# A two-helix minibinder on a Veillonella phage protein

## The target

Our target is a phage protein from Veillonella, and the stretch we work with may be just one domain of it.

Target sequence: MKKIECNYFGQGQYIYFNISRLAQLEQAIGVKAMELITTVPGLTELLHAFSIGLAHEQRQTPNWYANRIDELLEEGVTFDELSTVVLKALIGSGLLGKKAYAMAFPDEAVESDNEEVKN

The binder is a minibinder of 72 residues. Two of its helices face the target, and helix 1 does most of the touching.

Starting binder: MSKEKKEELFELKIMLIYAILAFRADAQKIARELKKEGGSDEEIKKEIKEELPDFIELIESLYDEIEEKKKQ

Modelled complex:
């Protein structure tokens, strides 16, 4: 999985999803994680995604994140910015497969080419 | 079209949505941050234009993948 920089809720934080966190997210929202990304995530989905994907940074509820997002919106941060970081973390989990991952993280693909060239 | 191919095209649609959303988010962030620093409209537009190559690359990658799926 890929860790995505997320400074909205604290400096130097990273959001990510492994299989365990994807399963927790699906349980919390009652739908498959794939359905989260068919459009822009809804408010409930976004809050649970932050609560679960940032659990290693702070153990906070979806409601805590709702209050922080209220403050961020007043500062001019947009739902597009918040949704993008969650979507990028979901793609980084491998949820959409290797090709989608390579499209979102092209710099990582360069390293595999070096392994095939010995001279 | 098979069910497996429909699922793969659906995943590519999601990546298109992500690309558009990500570019929009970047443009909004650039505008907000440069306005805080007193940046001009021209400076903001220039900085947003510097994000276009990454967006175009992602769109071109999506097109190539769609065309490759058609050959299968």
């Amino acid at each position: 999985m890929k860790k995505i920089e997320c400074n909205y809720f604290g400096q130097g934080q990273y959001i990510y999803f492994n299989i365990s966190r994807l399963a927790q997210l699906e349980q919390a929202i009652g739908v498959k994680a794939m359905e989260l990304i068919t459009t822009v995530p809804g408010l409930t989905e976004l809050l649970h995604a932050f609560s679960i994907g940032l659990a290693h940074e702070q153990r906070q509820t979806p409601n805590w994140y709702a209050n922080r997002i209220d403050e961020l919106l007043e500062e001019g941060v947009t739902f597009d910015e918040l949704s993008t970081v969650v979507l990028k973390a979901l793609i980084g989990s491998g949820l959409l497969g290797k090709k989608a991952y390579a499209m979102a993280f092209p710099d990582e693909a360069v390293e595999s080419d070096n392994e095939e060239v010995k001279n | 079209m098979s069910k497996e191919k429909k699922e793969e095209l659906f995943e590519l649609k999601i990546m298109l949505i992500y690309a558009i959303l990500a570019f929009r988010a970047d443009a909004q962030k650039i505008a907000r941050e440069l306005k805080k620093e007193g940046g001009s409209d021209e400076e903001i537009k220039k900085e947003i234009k510097e994000e276009l190559p990454d967006f175009i690359e992602l769109i071109e990658s999506l097109y190539d993948e769609i065309e490759e799926k058609k050959k299968q």

## The site

The site on the target mixes three kinds of surface. There is a greasy part, with I37, L87, I91, M103 and A104. There is an acidic patch at D80 and E81. And there is a basic stretch around K98 and K99, next to the loop residues L96 and G97.

The starting binder meets all three. On helix 1, its F10, I14, M15 and Y18 lie against the greasy part. Its R24 pairs with the target's D80, and its R32 pairs with E81 while also hydrogen-bonding to the backbone of G76. On helix 2, its L58 and L62 rest on M103, and its E65 pairs with K99.

The structures are computed, and so is every gain, loss or draw described here; none of it is measured. Each step tries a swap on the current lead, which changes only when a swap improves on it. The swap comes first, so there is a moment to guess.

## A22P

The first step puts proline at position 22, in the middle of helix 1. It is predicted to weaken binding severely, and the starting design stays the current lead. The old alanine only grazes the target's T84, so little direct contact is at stake. With proline, the model can no longer place the binder reliably. The likely reason is that proline disrupts a helix, and this helix carries most of the interface.

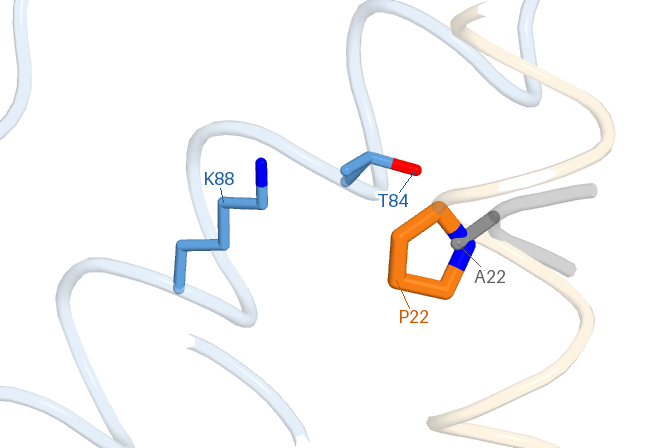
Close-up of A22P, with the old side chain in gray, the new one in orange and the target's T84 and K88 in blue. Each close-up shows one of several predicted models, with close polar atoms joined by dashes; some don't hold up in repeat predictions, and the text doesn't count them.

## A25N

Next, asparagine replaces alanine at position 25, one helical turn below R24's neighborhood on the same helix. This swap, too, is predicted to weaken binding by a wide margin, so the lead is unchanged. A25 sits directly against the target's D80 and E81. Asparagine is larger and more polar, and the model finds no dependable placement for it. Perhaps there is simply too little room for the added bulk.

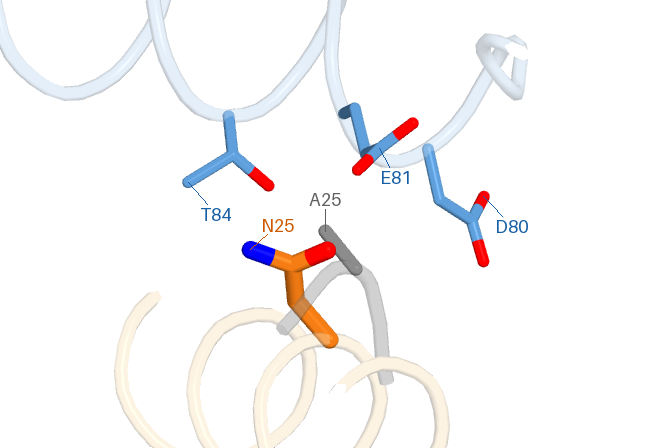
Close-up of A25N, with the target's D80, E81 and T84.

## A22K

We return to position 22, this time with lysine. The swap is predicted to strengthen binding, and A22K becomes the current lead. Where alanine only brushed T84, the lysine lies firmly against it, probably because its side chain is longer. Other contacts shift as well. The binder's E11 now hydrogen-bonds through its side chain to the backbone of K98 and K99, while I14, M15 and L62 each give up a contact.

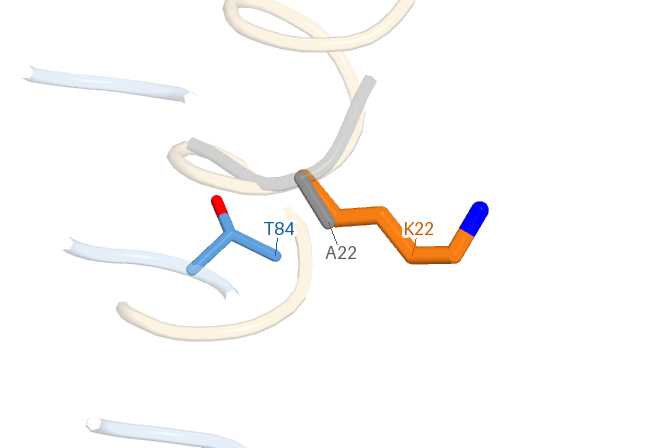
Close-up of A22K, with the target's T84.

## K22I and Q28N

Two swaps arrive together: isoleucine for the new lysine at 22, and asparagine for glutamine at 28, further along helix 1. The pair is predicted to weaken binding drastically, and the lead keeps K22 and Q28. In the lead, K22 touches T84, and Q28 hydrogen-bonds to T78 and D80. The double variant has no trustworthy placement. Asparagine is shorter than glutamine and may not reach as far, but we cannot say which swap does the harm.

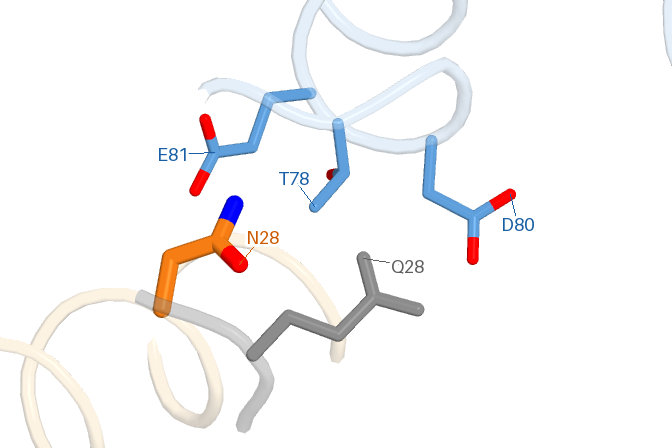
Close-up of Q28N, the variant laid onto the earlier design's pose, with the target's T78, D80 and E81.

## I17G and L21V

Another pair on helix 1: glycine for isoleucine at 17, and valine for leucine at 21. Together they are predicted to leave binding about where it was, so the lead stands. I17 touches T38 and T39, and glycine, with no side chain to offer, loses both. L21 contacts V40, D80, S83 and T84, whereas V21 meets L87 instead. Since the two come together, a loss at one position could be hiding a gain at the other.

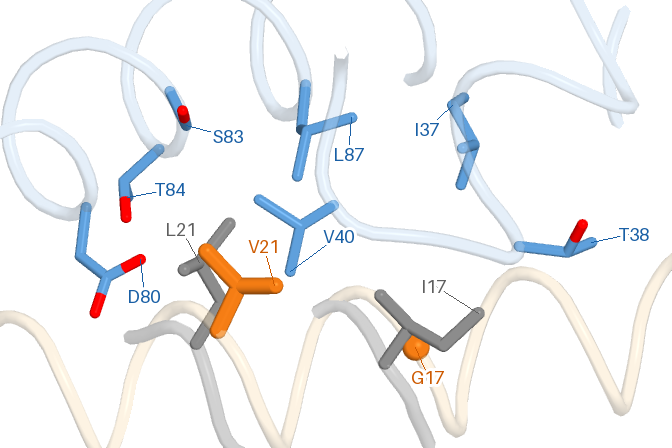
Close-up of I17G and L21V, with the target's I37, T38, V40, D80, S83, T84 and L87.

## L21I

Now position 21 alone, leucine to isoleucine. No real change in binding is predicted, and the lead remains as it was. Isoleucine keeps the contacts with V40 and D80, and trades S83 and T84 for L87. The two side chains are equally greasy and close in size, which probably explains the draw.

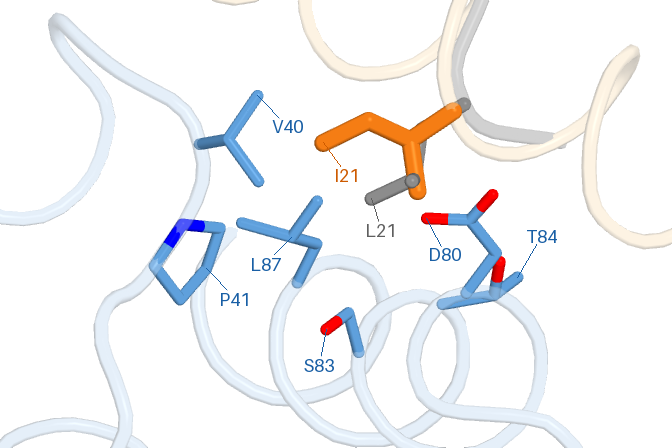
Close-up of L21I, with the target's V40, P41, D80, S83, T84 and L87.

## Y18Q

This step swaps the tyrosine at 18, in the center of helix 1, for glutamine. It is predicted to weaken binding greatly, and Y18 stays in the lead. The tyrosine spans a broad, mostly greasy surface: L87, K88, I91, M103 and A104. With glutamine, the model loses its grip on where the binder sits. A polar, non-aromatic side chain is presumably a poor stand-in for a large ring here.

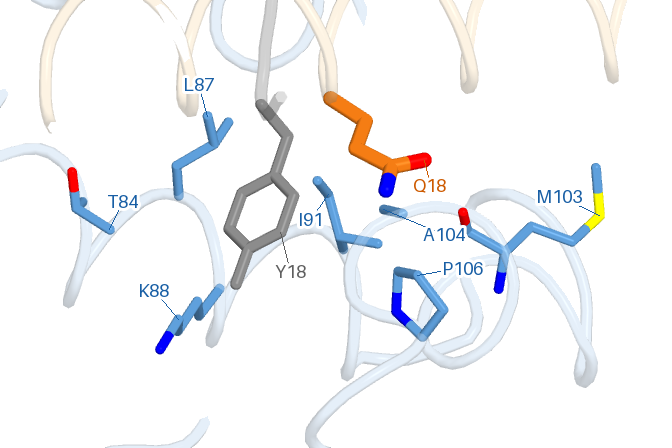
Close-up of Y18Q, with the target's T84, L87, K88, I91, M103, A104 and P106.

## Q28M

Back to position 28, with methionine replacing glutamine. The swap is predicted to weaken binding, though not catastrophically, and the lead holds. Q28 hydrogen-bonds to T78 and D80. Methionine keeps contact with T78 but loses D80 altogether. That fits its chemistry, since a greasy side chain has little to offer an acid.

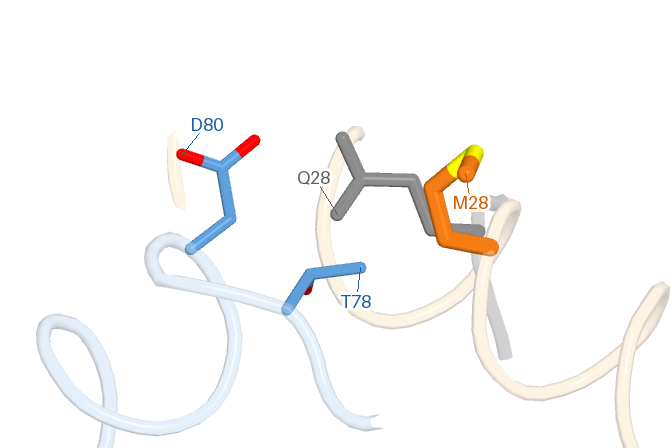
Close-up of Q28M, with the target's T78 and D80.

## I17L and Q28A

A pair again: leucine for isoleucine at 17, and alanine for glutamine at 28. This combination is predicted to strengthen binding, and it becomes the current lead, now carrying K22, L17 and A28. L17 reaches T39 and L87, where I17 touched T38 and T39. A28 gives up the hydrogen bonds and only skims T78 and E81. Perhaps a small residue at 28 lets the helix settle better, as E11, I14 and R32 each gain a contact. The two swaps are not yet separated.

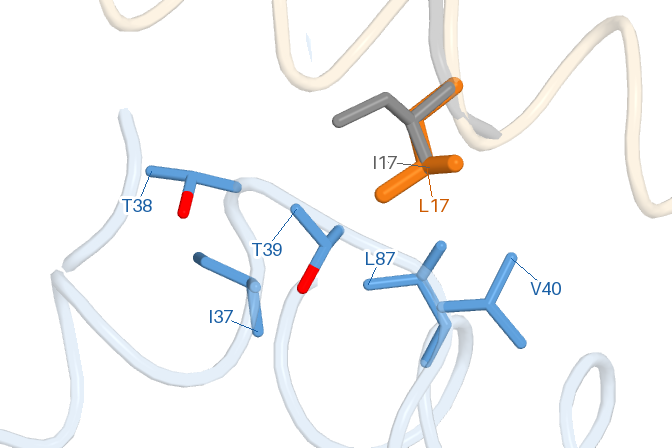
Close-up of I17L, with the target's I37, T38, T39, V40 and L87.

## L17I and R32L

Here position 17 goes back to isoleucine, while leucine replaces the arginine at 32, toward the end of helix 1. The pair is predicted to weaken binding very strongly, so the lead keeps L17 and R32. R32 has a salt bridge with E81 and a hydrogen bond to the backbone of G76. Leucine can make neither, which is a plausible cause, and the model cannot settle on a placement. Still, two swaps share the blame.

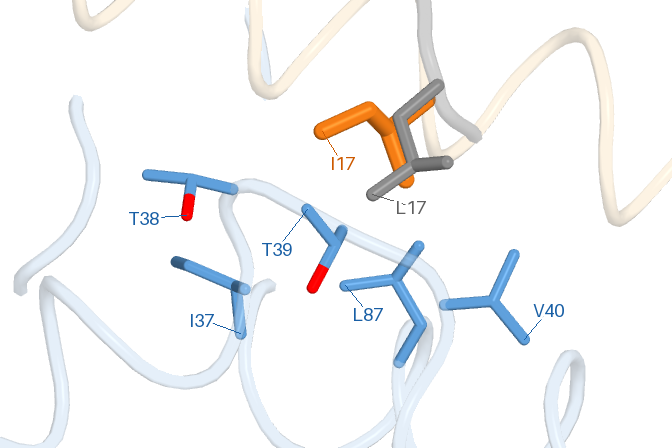
Close-up of L17I, the variant laid onto the earlier design's pose, with the target's I37, T38, T39, V40 and L87.

## E11W and A19G

Tryptophan replaces the glutamate at 11, and glycine replaces the alanine at 19, both on helix 1. Together they are predicted to weaken binding, and the lead does not move. E11's side chain hydrogen-bonds to the backbone of K98, K99 and A100. W11 covers more surface, touching L96, K99, A100 and M103, but has lost all of those hydrogen bonds. That loss may outweigh the extra contact, though A19G could contribute too.

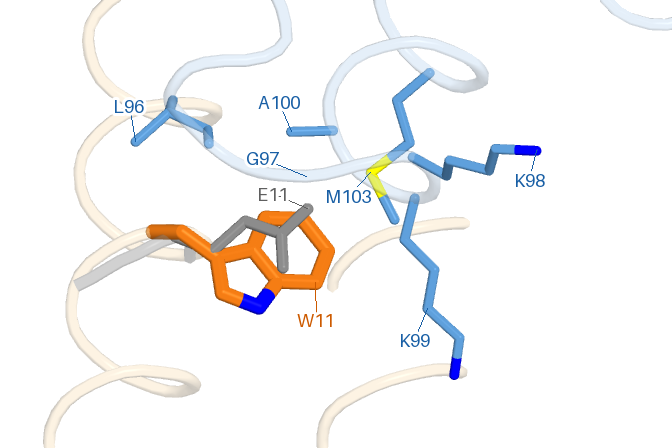
Close-up of E11W, with the target's L96, G97, K98, K99, A100 and M103.

## L21F and A28K

Phenylalanine goes in at 21 and lysine at 28. The pair is predicted to weaken binding heavily, leaving L21 and A28 in the lead. L21 sits against D80, and A28 lightly meets T78 and E81. Both newcomers are much larger than what they replace, so crowding is a fair guess. The model offers no reliable placement, and nothing tells us which swap matters more.

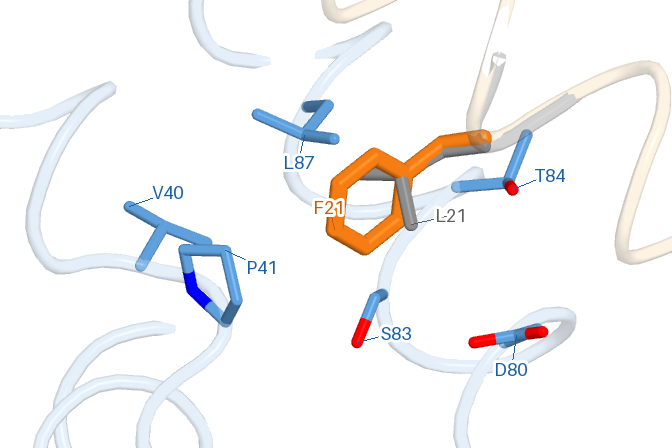
Close-up of L21F, with the target's V40, P41, D80, S83, T84 and L87.

## A19F

Position 19 gets a phenylalanine in place of alanine. The swap is predicted to weaken binding, and A19 stays. The alanine comes just within reach of M103. The phenylalanine, despite its size, makes no lasting contact with the target, and I14 loses its hold on L96. The bulky ring probably finds no good place to sit.

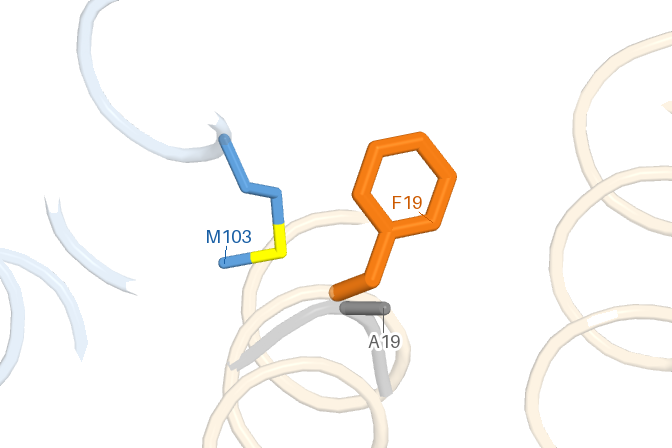
Close-up of A19F, with the target's M103.

## S61M

This step moves to helix 2, where methionine replaces the serine at 61. Predicted binding is essentially unchanged, and the lead keeps its serine. Neither side chain holds a steady contact with the target, so a draw is unsurprising.

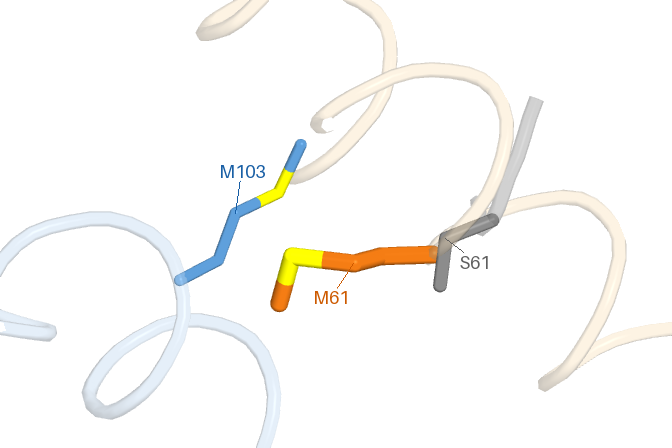
Close-up of S61M, the old binder laid onto the new pose, with the target's M103.

## L17I

Now the return to isoleucine at 17 is made on its own. It is predicted to make no real difference, and L17 stays in the lead. Isoleucine touches T38 and T39, while leucine touches T39 and L87, a fairly even trade between two greasy side chains. This also clarifies two earlier pairs. R32L probably accounts for most of the damage when it came with L17I, and Q28A probably for most of the gain when it came with I17L.

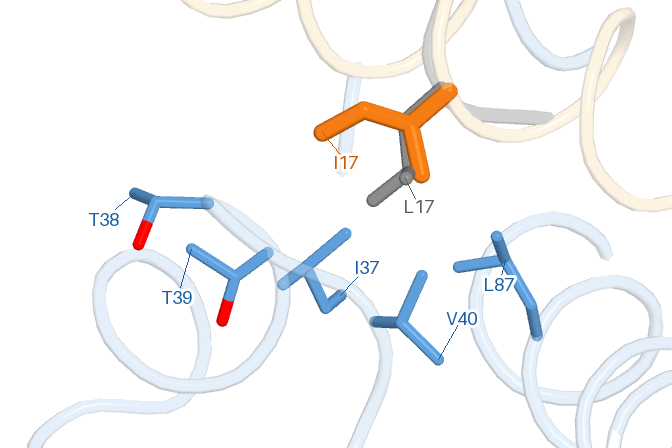
Close-up of L17I, with the target's I37, T38, T39, V40 and L87.

## M15Q

Glutamine replaces the methionine at 15 on helix 1. The swap is predicted to weaken binding dramatically, so M15 remains. Oddly, both side chains touch the same three target residues, K99, A100 and M103, and the only listed loss is E11's contact with A100. The contacts alone do not explain so large a drop. Glutamine's polarity may be the problem in a place that suits a greasy side chain.

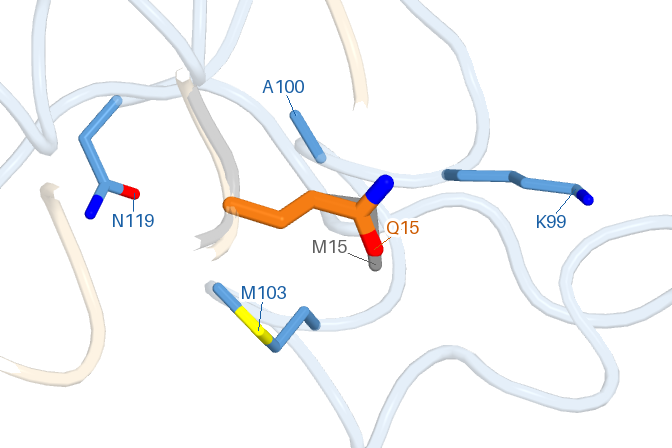
Close-up of M15Q, with the target's K99, A100, M103 and N119.

## E60K

On helix 2, lysine replaces the glutamate at 60. The swap is predicted to strengthen binding, and it joins the current lead. Neither residue has a steady contact with the target, so the contacts give no reason. One possibility is that a positive charge relieves some repulsion in a helix rich in acidic residues.

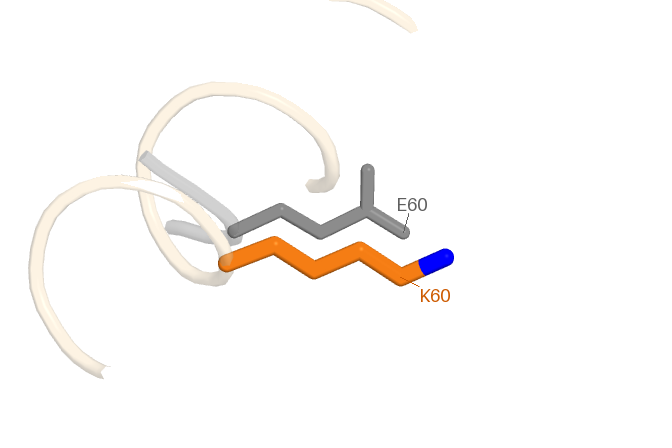
Close-up of E60K, with no target residue close enough to be drawn.

## L62N

Asparagine takes the place of leucine at 62, also on helix 2. It is predicted to weaken binding profoundly, and L62 stays. Both side chains only skim M103, so direct contact cannot account for the result. K22 does lose T84, while E65 gains K99. Leucine's greasiness may matter more within the binder than against the target.

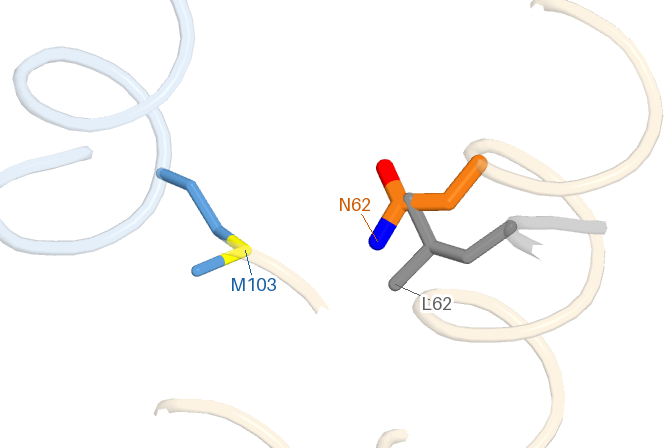
Close-up of L62N, with the target's M103.

## The design we end with

The best design is therefore the lead after E60K, which carries A22K, I17L, Q28A and E60K. It is predicted to bind far more strongly than the starting design, with a confidently modelled interface.

Final binder: MSKEKKEELFELKIMLLYAILKFRADAAKIARELKKEGGSDEEIKKEIKEELPDFIELIKSLYDEIEEKKKQ

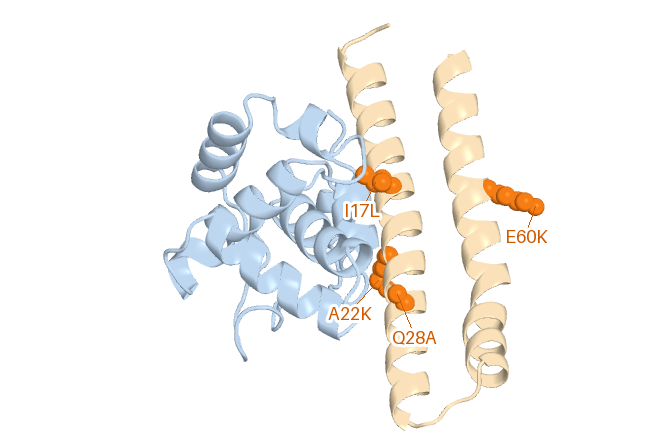
The whole final complex, with the target in pale blue, the binder in pale orange and the side chains that differ from the start as orange spheres.

## What this target wants from a binder

The predictions favor a helix with a greasy, partly aromatic face. Y18 should stay a large aromatic against L87, K88, I91 and A104, and M15 should stay greasy beside K99, A100 and M103; glutamine is costly at either position. F10 and I14 fill out this face near I37, though neither is ever swapped.

Around the acidic patch, the predictions favor positive charge at the right spots. R32 pairs with E81, and losing it is probably very costly. R24 pairs with D80 but goes untested. Between them, small residues look best: A25 tolerates no asparagine, and alanine at 28 appears better than glutamine, while methionine there is worse than glutamine. At 22, lysine beats alanine, and proline is to be avoided.

Near K98 and K99, a side chain that can hydrogen-bond to the backbone, like E11's, seems worth keeping, though its one test came with A19G. A19 itself should not become phenylalanine.

Some positions are forgiving. Leucine and isoleucine serve equally well at 17, and also at 21, where phenylalanine is doubtful but tested only alongside A28K. On helix 2, position 61 hardly matters, L62 should stay greasy, and lysine is favored at 60 for reasons the contacts do not show.